Engineer: The target is a BrnT family toxin from Pseudomonadota: MPKIDYGHTTFEWDDAKNASNKLKHKVSFEAALTVFFDQNHLTQTDFVKDAEQRWRTIGMAENTLILFIGHLVYDDDGTEVIRIITARKATAHERKEYYGNH

The starting nanobody, numbered sequentially along its chain, is: QVQLVETGGGLVQAGGSLRLSCVASGGTSSILIVGWFRQAPGKERDFVAGILWPIPITYYQDSVKGRFTISRDNAKNTVYLQMNSLKPEDTAVYYCKANVGRYILSGDWEDVWGRGTLVTVSS

Modelled complex:
């Protein structure tokens, strides 16, 4: 499982899930993680599955597309761990959420 | 607290080059992003280039792509802006900015600004 350490945060994902996500949505998790460095990212709880809280983050990626990312967040001994589950282009409604708090 | 100091500004003729430096000190393990912004007289401060701190992913305003290069030296806690093919419209005070935070998702990020360094490009 790839891990990318970044100060007090670690990004991780399943390689098979990254590959299937790229085929289905044309977005790699490597590209998607740049959303988390958008100062204007919108991050919210999404739903619970298998006793795990799923989160959604909407933000602008390096390639200027607005993406939706489904992910987990947990703490590992003072480290914020972000596990990417799915990534795709944001819908029109999600883009409105991103821009609409002005 | 994180502090930023810019150096490298000065007077240069059009077509010339300058390299700006932004030295970070204090709590640098909490830096998330470092960016360069510029403010020309009578204008608002505009984004120029940015770099993620430990991951070498870079961002550029369209008007500087191909001419400016942002880079970092982690051993010196320094971010550079190499400015080539300078034009009179690049004349501005250039500011280094750091986004600082312990947690990416759950914390308020703090903005830290340097004092700026003047770049003047003469025709």
């Amino acid at each position: 499982m790839p891990k990318i350490d970044y100060g007090h945060t670690t990004f991780e994902w399943d390689d098979a899930k990254n590959a299937s996500n790229k085929l289905k949505h044309k977005v790699s998790f490597e590209a998607a993680l740049t959303v988390f460095f958008d100062q204007n990212h919108l991050t919210q709880t999404d739903f619970v599955k298998d006793a795990e809280q799923r989160w959604r983050t909407i933000g602008m990626a390096e390639n200027t597309l607005i993406l939706f990312i489904g992910h987990l967040v947990y703490d590992d001994d003072g480290t914020e761990v972000i596990r990417i589950i799915t990534a795709r282009k944001a819908t029109a409604h999600e883009r409105k959420e991103y821009y609409g708090n002005h | 607290q994180v502090q930023l100091v810019e150096t490298g500004g000065g007077l240069v003729q059009a077509g010339g080059s300058l390299r700006l430096s932004c030295v970070a000190s204090g709590g640098t393990s909490s830096i998330l992003i470092v960016g360069w912004f510029r403010q020309a007289p009578g204008k608002e401060r505009d984004f120029v280039a940015g770099i993620l701190w430990p991951i070498p992913i870079t961002y550029y305003q369209d008007s500087v792509k191909g001419r400016f290069t942002i880079s970092r030296d982690n051993a010196k806690n320094t971010v550079y802006l190499q400015m080539n093919s300078l034009k009179p419209e690049d004349t501005a005070v250039y500011y280094c900015k750091a986004n600082v935070g312990r947690y990416i998702l759950s914390g308020d990020w703090e903005d830290v600004w340097g004092r700026g360094t003047l770049v003047t490009v003469s025709s």

Analyst: All structures and binding effects discussed here are computed rather than measured.

Engineer: What do the binder mutations Ser29→Thr and Ser30→Val do in CDR1?

Analyst: The mutant ranks lower than the start, which stays the reference. Both serines only graze target His8, and Ser29 also Gly7. With these branched replacements there is no reliable binding pose, and such faint contacts don't explain why.

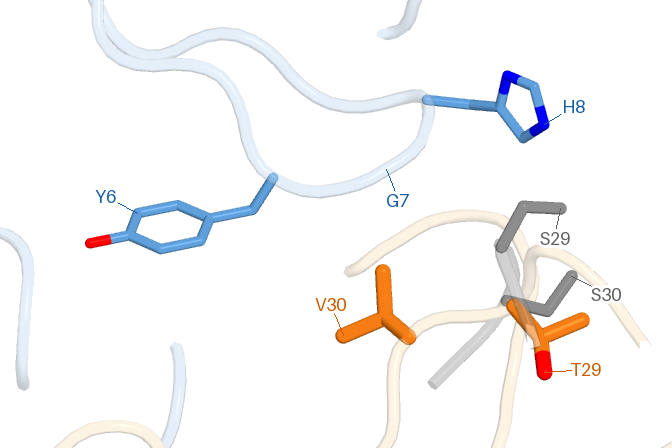
Ser29→Thr and Ser30→Val near target Tyr6, Gly7 and His8, with old side chains gray, new ones orange and target residues blue. Only one of the repeated predictions is pictured each time, with dashes for its possible hydrogen bonds; only those that persist from model to model count as bonds in the text.

Engineer: What about Ile33→Tyr in CDR1 with Tyr103→Trp in CDR3?

Analyst: Predicted affinity falls. Ile33 rests against target Phe37 and Tyr103 against target Glu80, but the mutant cannot be placed with confidence. Either larger side chain may crowd its site.

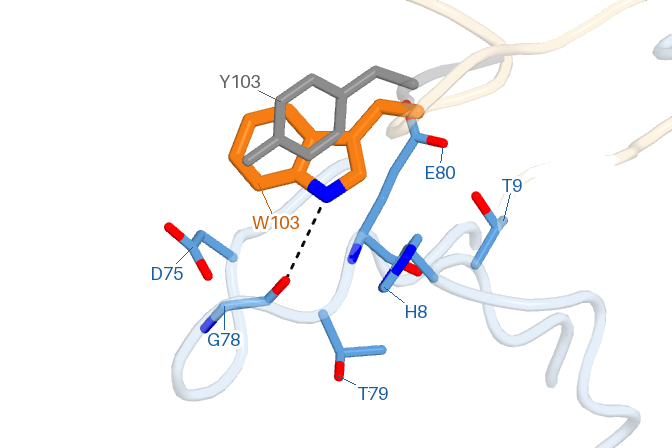
Tyr103→Trp near target His8, Gly78 and Glu80.

Engineer: And Ile104→Lys with Leu105→His, both in CDR3?

Analyst: The pair is predicted to be damaging. Ile104 nestles among target Tyr6, Thr9, Phe11, Phe36 and Phe37, while Leu105 meets target Phe36, Thr43, Val73, Glu80 and Ile82. No convincing pose remains, probably because this largely hydrophobic surface suits charged or polar groups poorly.

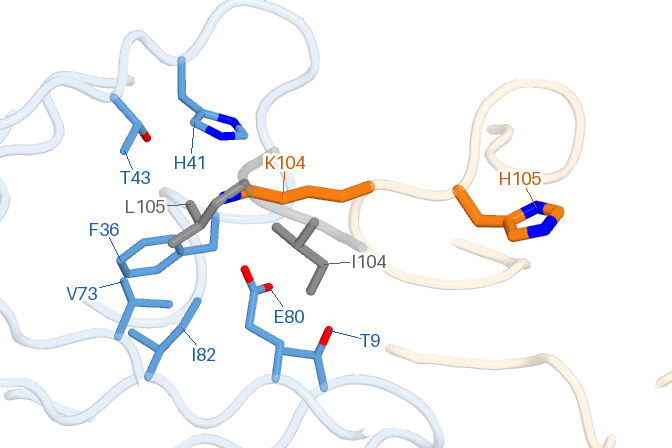
Ile104→Lys and Leu105→His near target Thr9, Phe36, Val73 and Ile82.

Engineer: How does Ile31→Ser in CDR1 fare with Leu105→Gly?

Analyst: It ranks lower, with an uncertain pose. Ile31 only brushes target Tyr6, so the likelier cause is losing the leucine's packing against target Phe36, Val73 and Ile82.

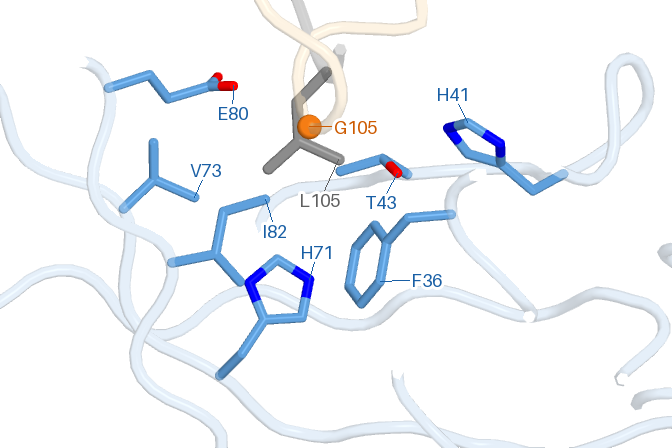
Leu105→Gly near target Phe36, Val73 and Ile82.

Engineer: What follows from Thr58→Asn in CDR2 and Ser106→Tyr in CDR3?

Analyst: Predicted affinity rises, and this becomes the reference. Binder residue 58 hardly reaches target Glu62 in either form. Ser106 only skims target Glu80, whereas Tyr106 hydrogen-bonds to it through its backbone, and binder Ile104 trades target Tyr6 for Ile82. CDR3 may be better seated, though neither mutation can take sole credit.

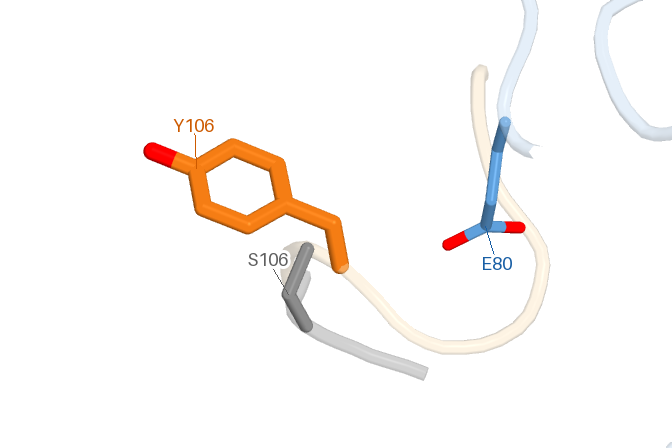
Ser106→Tyr beside target Glu80.

Engineer: From there, what about Ser29→Phe with Tyr103→Phe?

Analyst: The predicted effect is strongly negative, leaving no dependable pose. Tyr103 lies against target His8 and Glu80 and hydrogen-bonds to the backbone of Gly78. Phenylalanine lacks the hydroxyl for that bond, which may matter, as may a bulky ring where Ser29 grazes target Gly7.

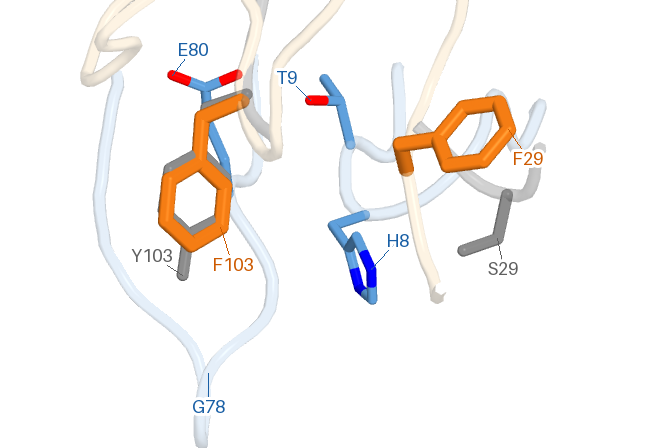
Tyr103→Phe and Ser29→Phe with target His8, Gly78 and Glu80.

Engineer: Suppose the reversal Asn58→Thr comes with Arg102→Asp in CDR3?

Analyst: That ranks lower. Binder residue 58 stays marginal at target Glu62. Asp102 keeps the arginine's packing against target His8 and adds backbone hydrogen bonding to it, so the contacts don't account for the decline.

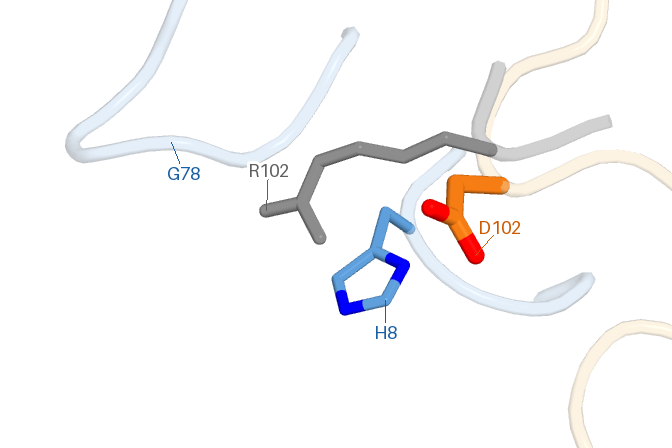
Arg102→Asp near target His8 and Gly78.

Engineer: How about Tyr103→Arg and Asp111→Glu in CDR3?

Analyst: Predicted affinity falls steeply, and the binder's placement becomes unclear. Arginine may be a poor substitute for the ring against target His8 and Glu80, while the longer glutamate could upset the hydrogen bond from Asp111 to target Gln39.

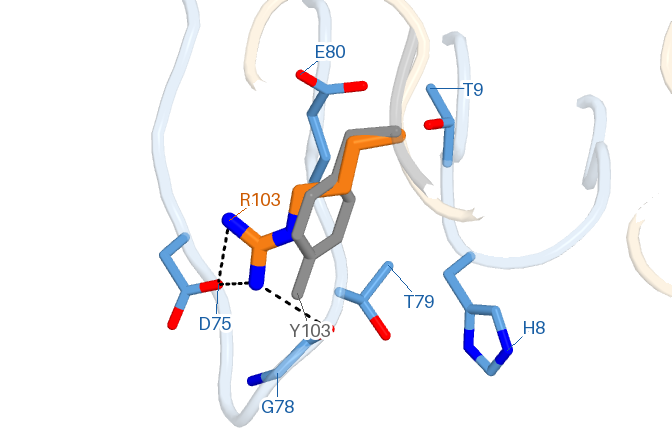
Tyr103→Arg near target His8, Gly78 and Glu80.

Engineer: And Ile33→Leu with Arg102→Asn?

Analyst: This mutant ranks far lower and has no trustworthy pose. Leucine changes the branching that meets target Phe37, and asparagine shortens the side chain lying against target His8. Either might spoil the fit.

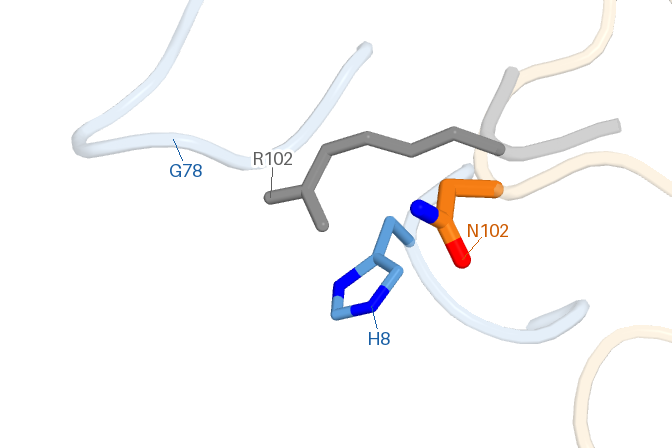
Arg102→Asn near target His8 and Gly78.

Engineer: What happens with Leu105→Ala and Asp111→Ser?

Analyst: They are predicted to be severely damaging, with no clear binding mode. Alanine probably leaves a gap where leucine meets target Phe36, Thr43, Val73 and Ile82, and serine may not reach target Gln39 as aspartate does.

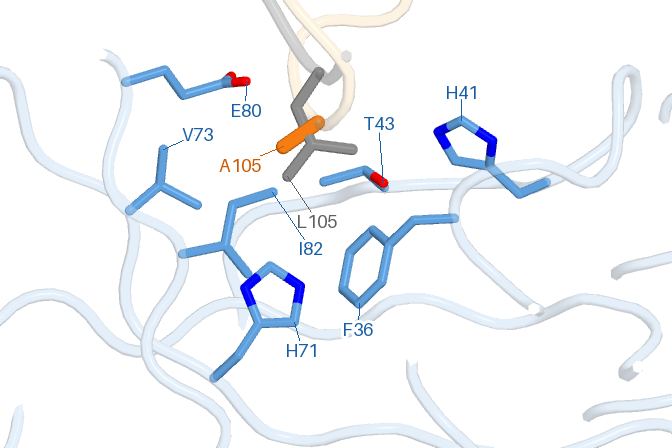
Leu105→Ala near target Phe36, Thr43, Val73 and Ile82.

Engineer: What of Pro54→Arg in CDR2 with Leu105→Phe?

Analyst: The modelled interface improves greatly, making this the reference. Phe105 keeps the leucine's contacts and also reaches target Trp55 and His71, suggesting that the ring fills the site more completely. Arg54 retains packing against target Tyr6, adds Gly7, and forms a backbone hydrogen bond to Tyr6, plausibly using the amide hydrogen that proline lacks. Binder Ile104 returns from target Ile82 to Tyr6, and binder Lys97 loses its hydrogen bond to target Gln39. The gain belongs to the pair.

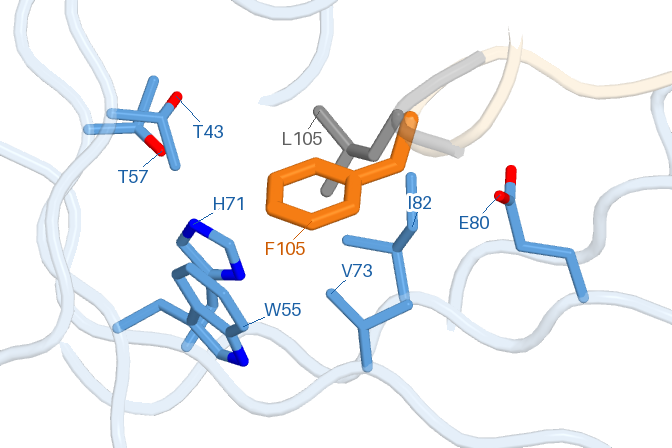
Leu105→Phe near target Trp55, His71, Val73 and Ile82.

Engineer: How do Ile57→Val and Tyr59→Lys in CDR2 compare with that?

Analyst: The predicted effect is positive, and both enter the reference. Val57 touches target Thr34 and Glu62 as isoleucine does, while Lys59 gives up the tyrosine's packing against Glu62 and finds no lasting partner. The contacts don't explain the gain, though longer-range attraction to that glutamate is conceivable.

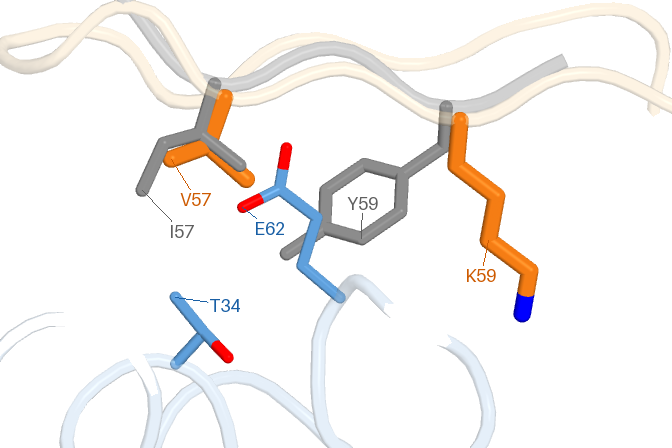
Ile57→Val and Tyr59→Lys near target Thr34 and Glu62.

Engineer: What about Ile104→Trp with Phe105→Tyr?

Analyst: Predicted affinity falls sharply, and no credible pose emerges. Tryptophan may be too large for the isoleucine's place among target Tyr6, Phe11, Phe36 and Phe37. Tyrosine could also bury an unpaired hydroxyl near target Trp55 and His71.

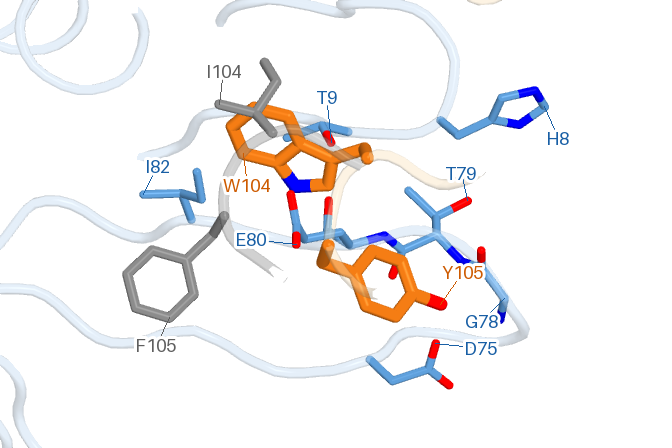
Ile104→Trp and Phe105→Tyr, overlaid on the reference pose, near target Thr9, Glu80 and Ile82.

Engineer: And Ser29→Ala with Arg54→Phe?

Analyst: The mutant ranks lower. Ala29 still grazes target Gly7 and His8, and Phe54 preserves both the backbone bond to target Tyr6 and the packing against Tyr6 and Gly7. These unchanged contacts leave the cause open.

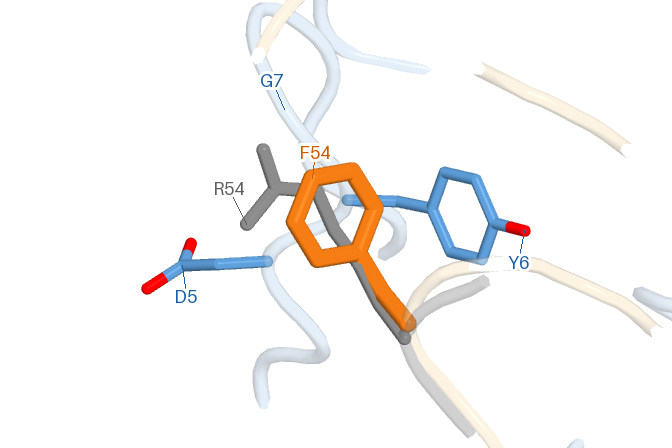
Arg54→Phe near target Asp5, Tyr6 and Gly7.

Engineer: What if Arg54→Pro and Phe105→Leu restore the original residues?

Analyst: The modelled interface deteriorates markedly. Pro54 loses the backbone bond to target Tyr6 and the contact with Gly7, Leu105 no longer reaches target Trp55 or His71, and binder Ile55 comes off Tyr6. This supports the value of the pair without separating its members.

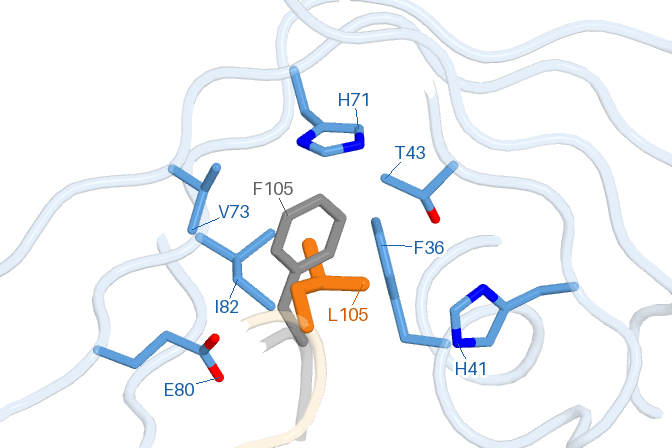
Phe105→Leu near target Phe36, His71, Val73 and Ile82.

Engineer: How do Tyr103→Arg and Ile104→Asn fare?

Analyst: They rank far lower, with no well-defined pose. The ring against target His8 and Glu80 is gone, and a polar amide replaces the isoleucine beside target Phe11, Phe36 and Phe37. Both changes plausibly weaken packing.

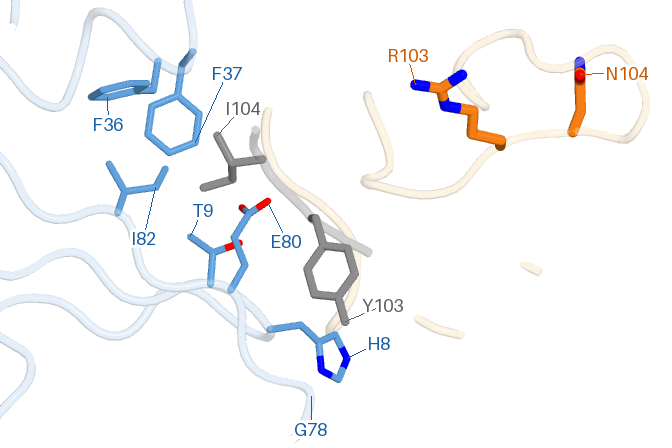
Tyr103→Arg and Ile104→Asn, overlaid on the reference pose, near target His8, Phe36, Phe37 and Glu80.

Engineer: Which design is best overall?

Analyst: The one carrying Pro54→Arg, Ile57→Val, Thr58→Asn, Tyr59→Lys, Leu105→Phe and Ser106→Tyr. It ranks far higher than the start and has a confidently predicted interface. Its sequence is: QVQLVETGGGLVQAGGSLRLSCVASGGTSSILIVGWFRQAPGKERDFVAGILWRIPVNKYQDSVKGRFTISRDNAKNTVYLQMNSLKPEDTAVYYCKANVGRYIFYGDWEDVWGRGTLVTVSS

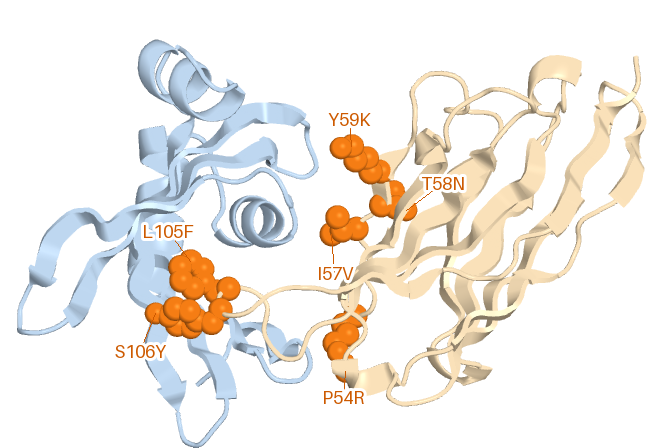
The final complex, with the target pale blue, the binder pale orange and side chains that differ from the start as orange spheres.

Engineer: So what does this target want from a binder?

Analyst: The predictions favor a hydrophobic CDR3 core, with Ile104 among the target's aromatic rings and Phe105 reaching target Trp55 and His71. The backbones of binder residues 104 to 106 hydrogen-bond to target Glu80. Alongside, they favor keeping the long Arg102 and aromatic Tyr103, which lie against target His8 and bond to the backbone of Gly78.

In CDR1 and CDR2, the favored design bonds to target Tyr6 through the backbones of Leu32, Trp53 and Arg54. Nonpolar Ile33 and Leu52, joined by CDR3's Trp109, cover target Phe37, while a small hydrophobic residue suffices at binder position 57 and no ring is needed at 59.

The predictions argue against polar or oversized side chains at binder position 104, small or polar ones at 105, proline or phenylalanine at 54, and the replacements tried at 33, 102 and 103. Since every mutation comes paired with another, each single-position preference remains an inference.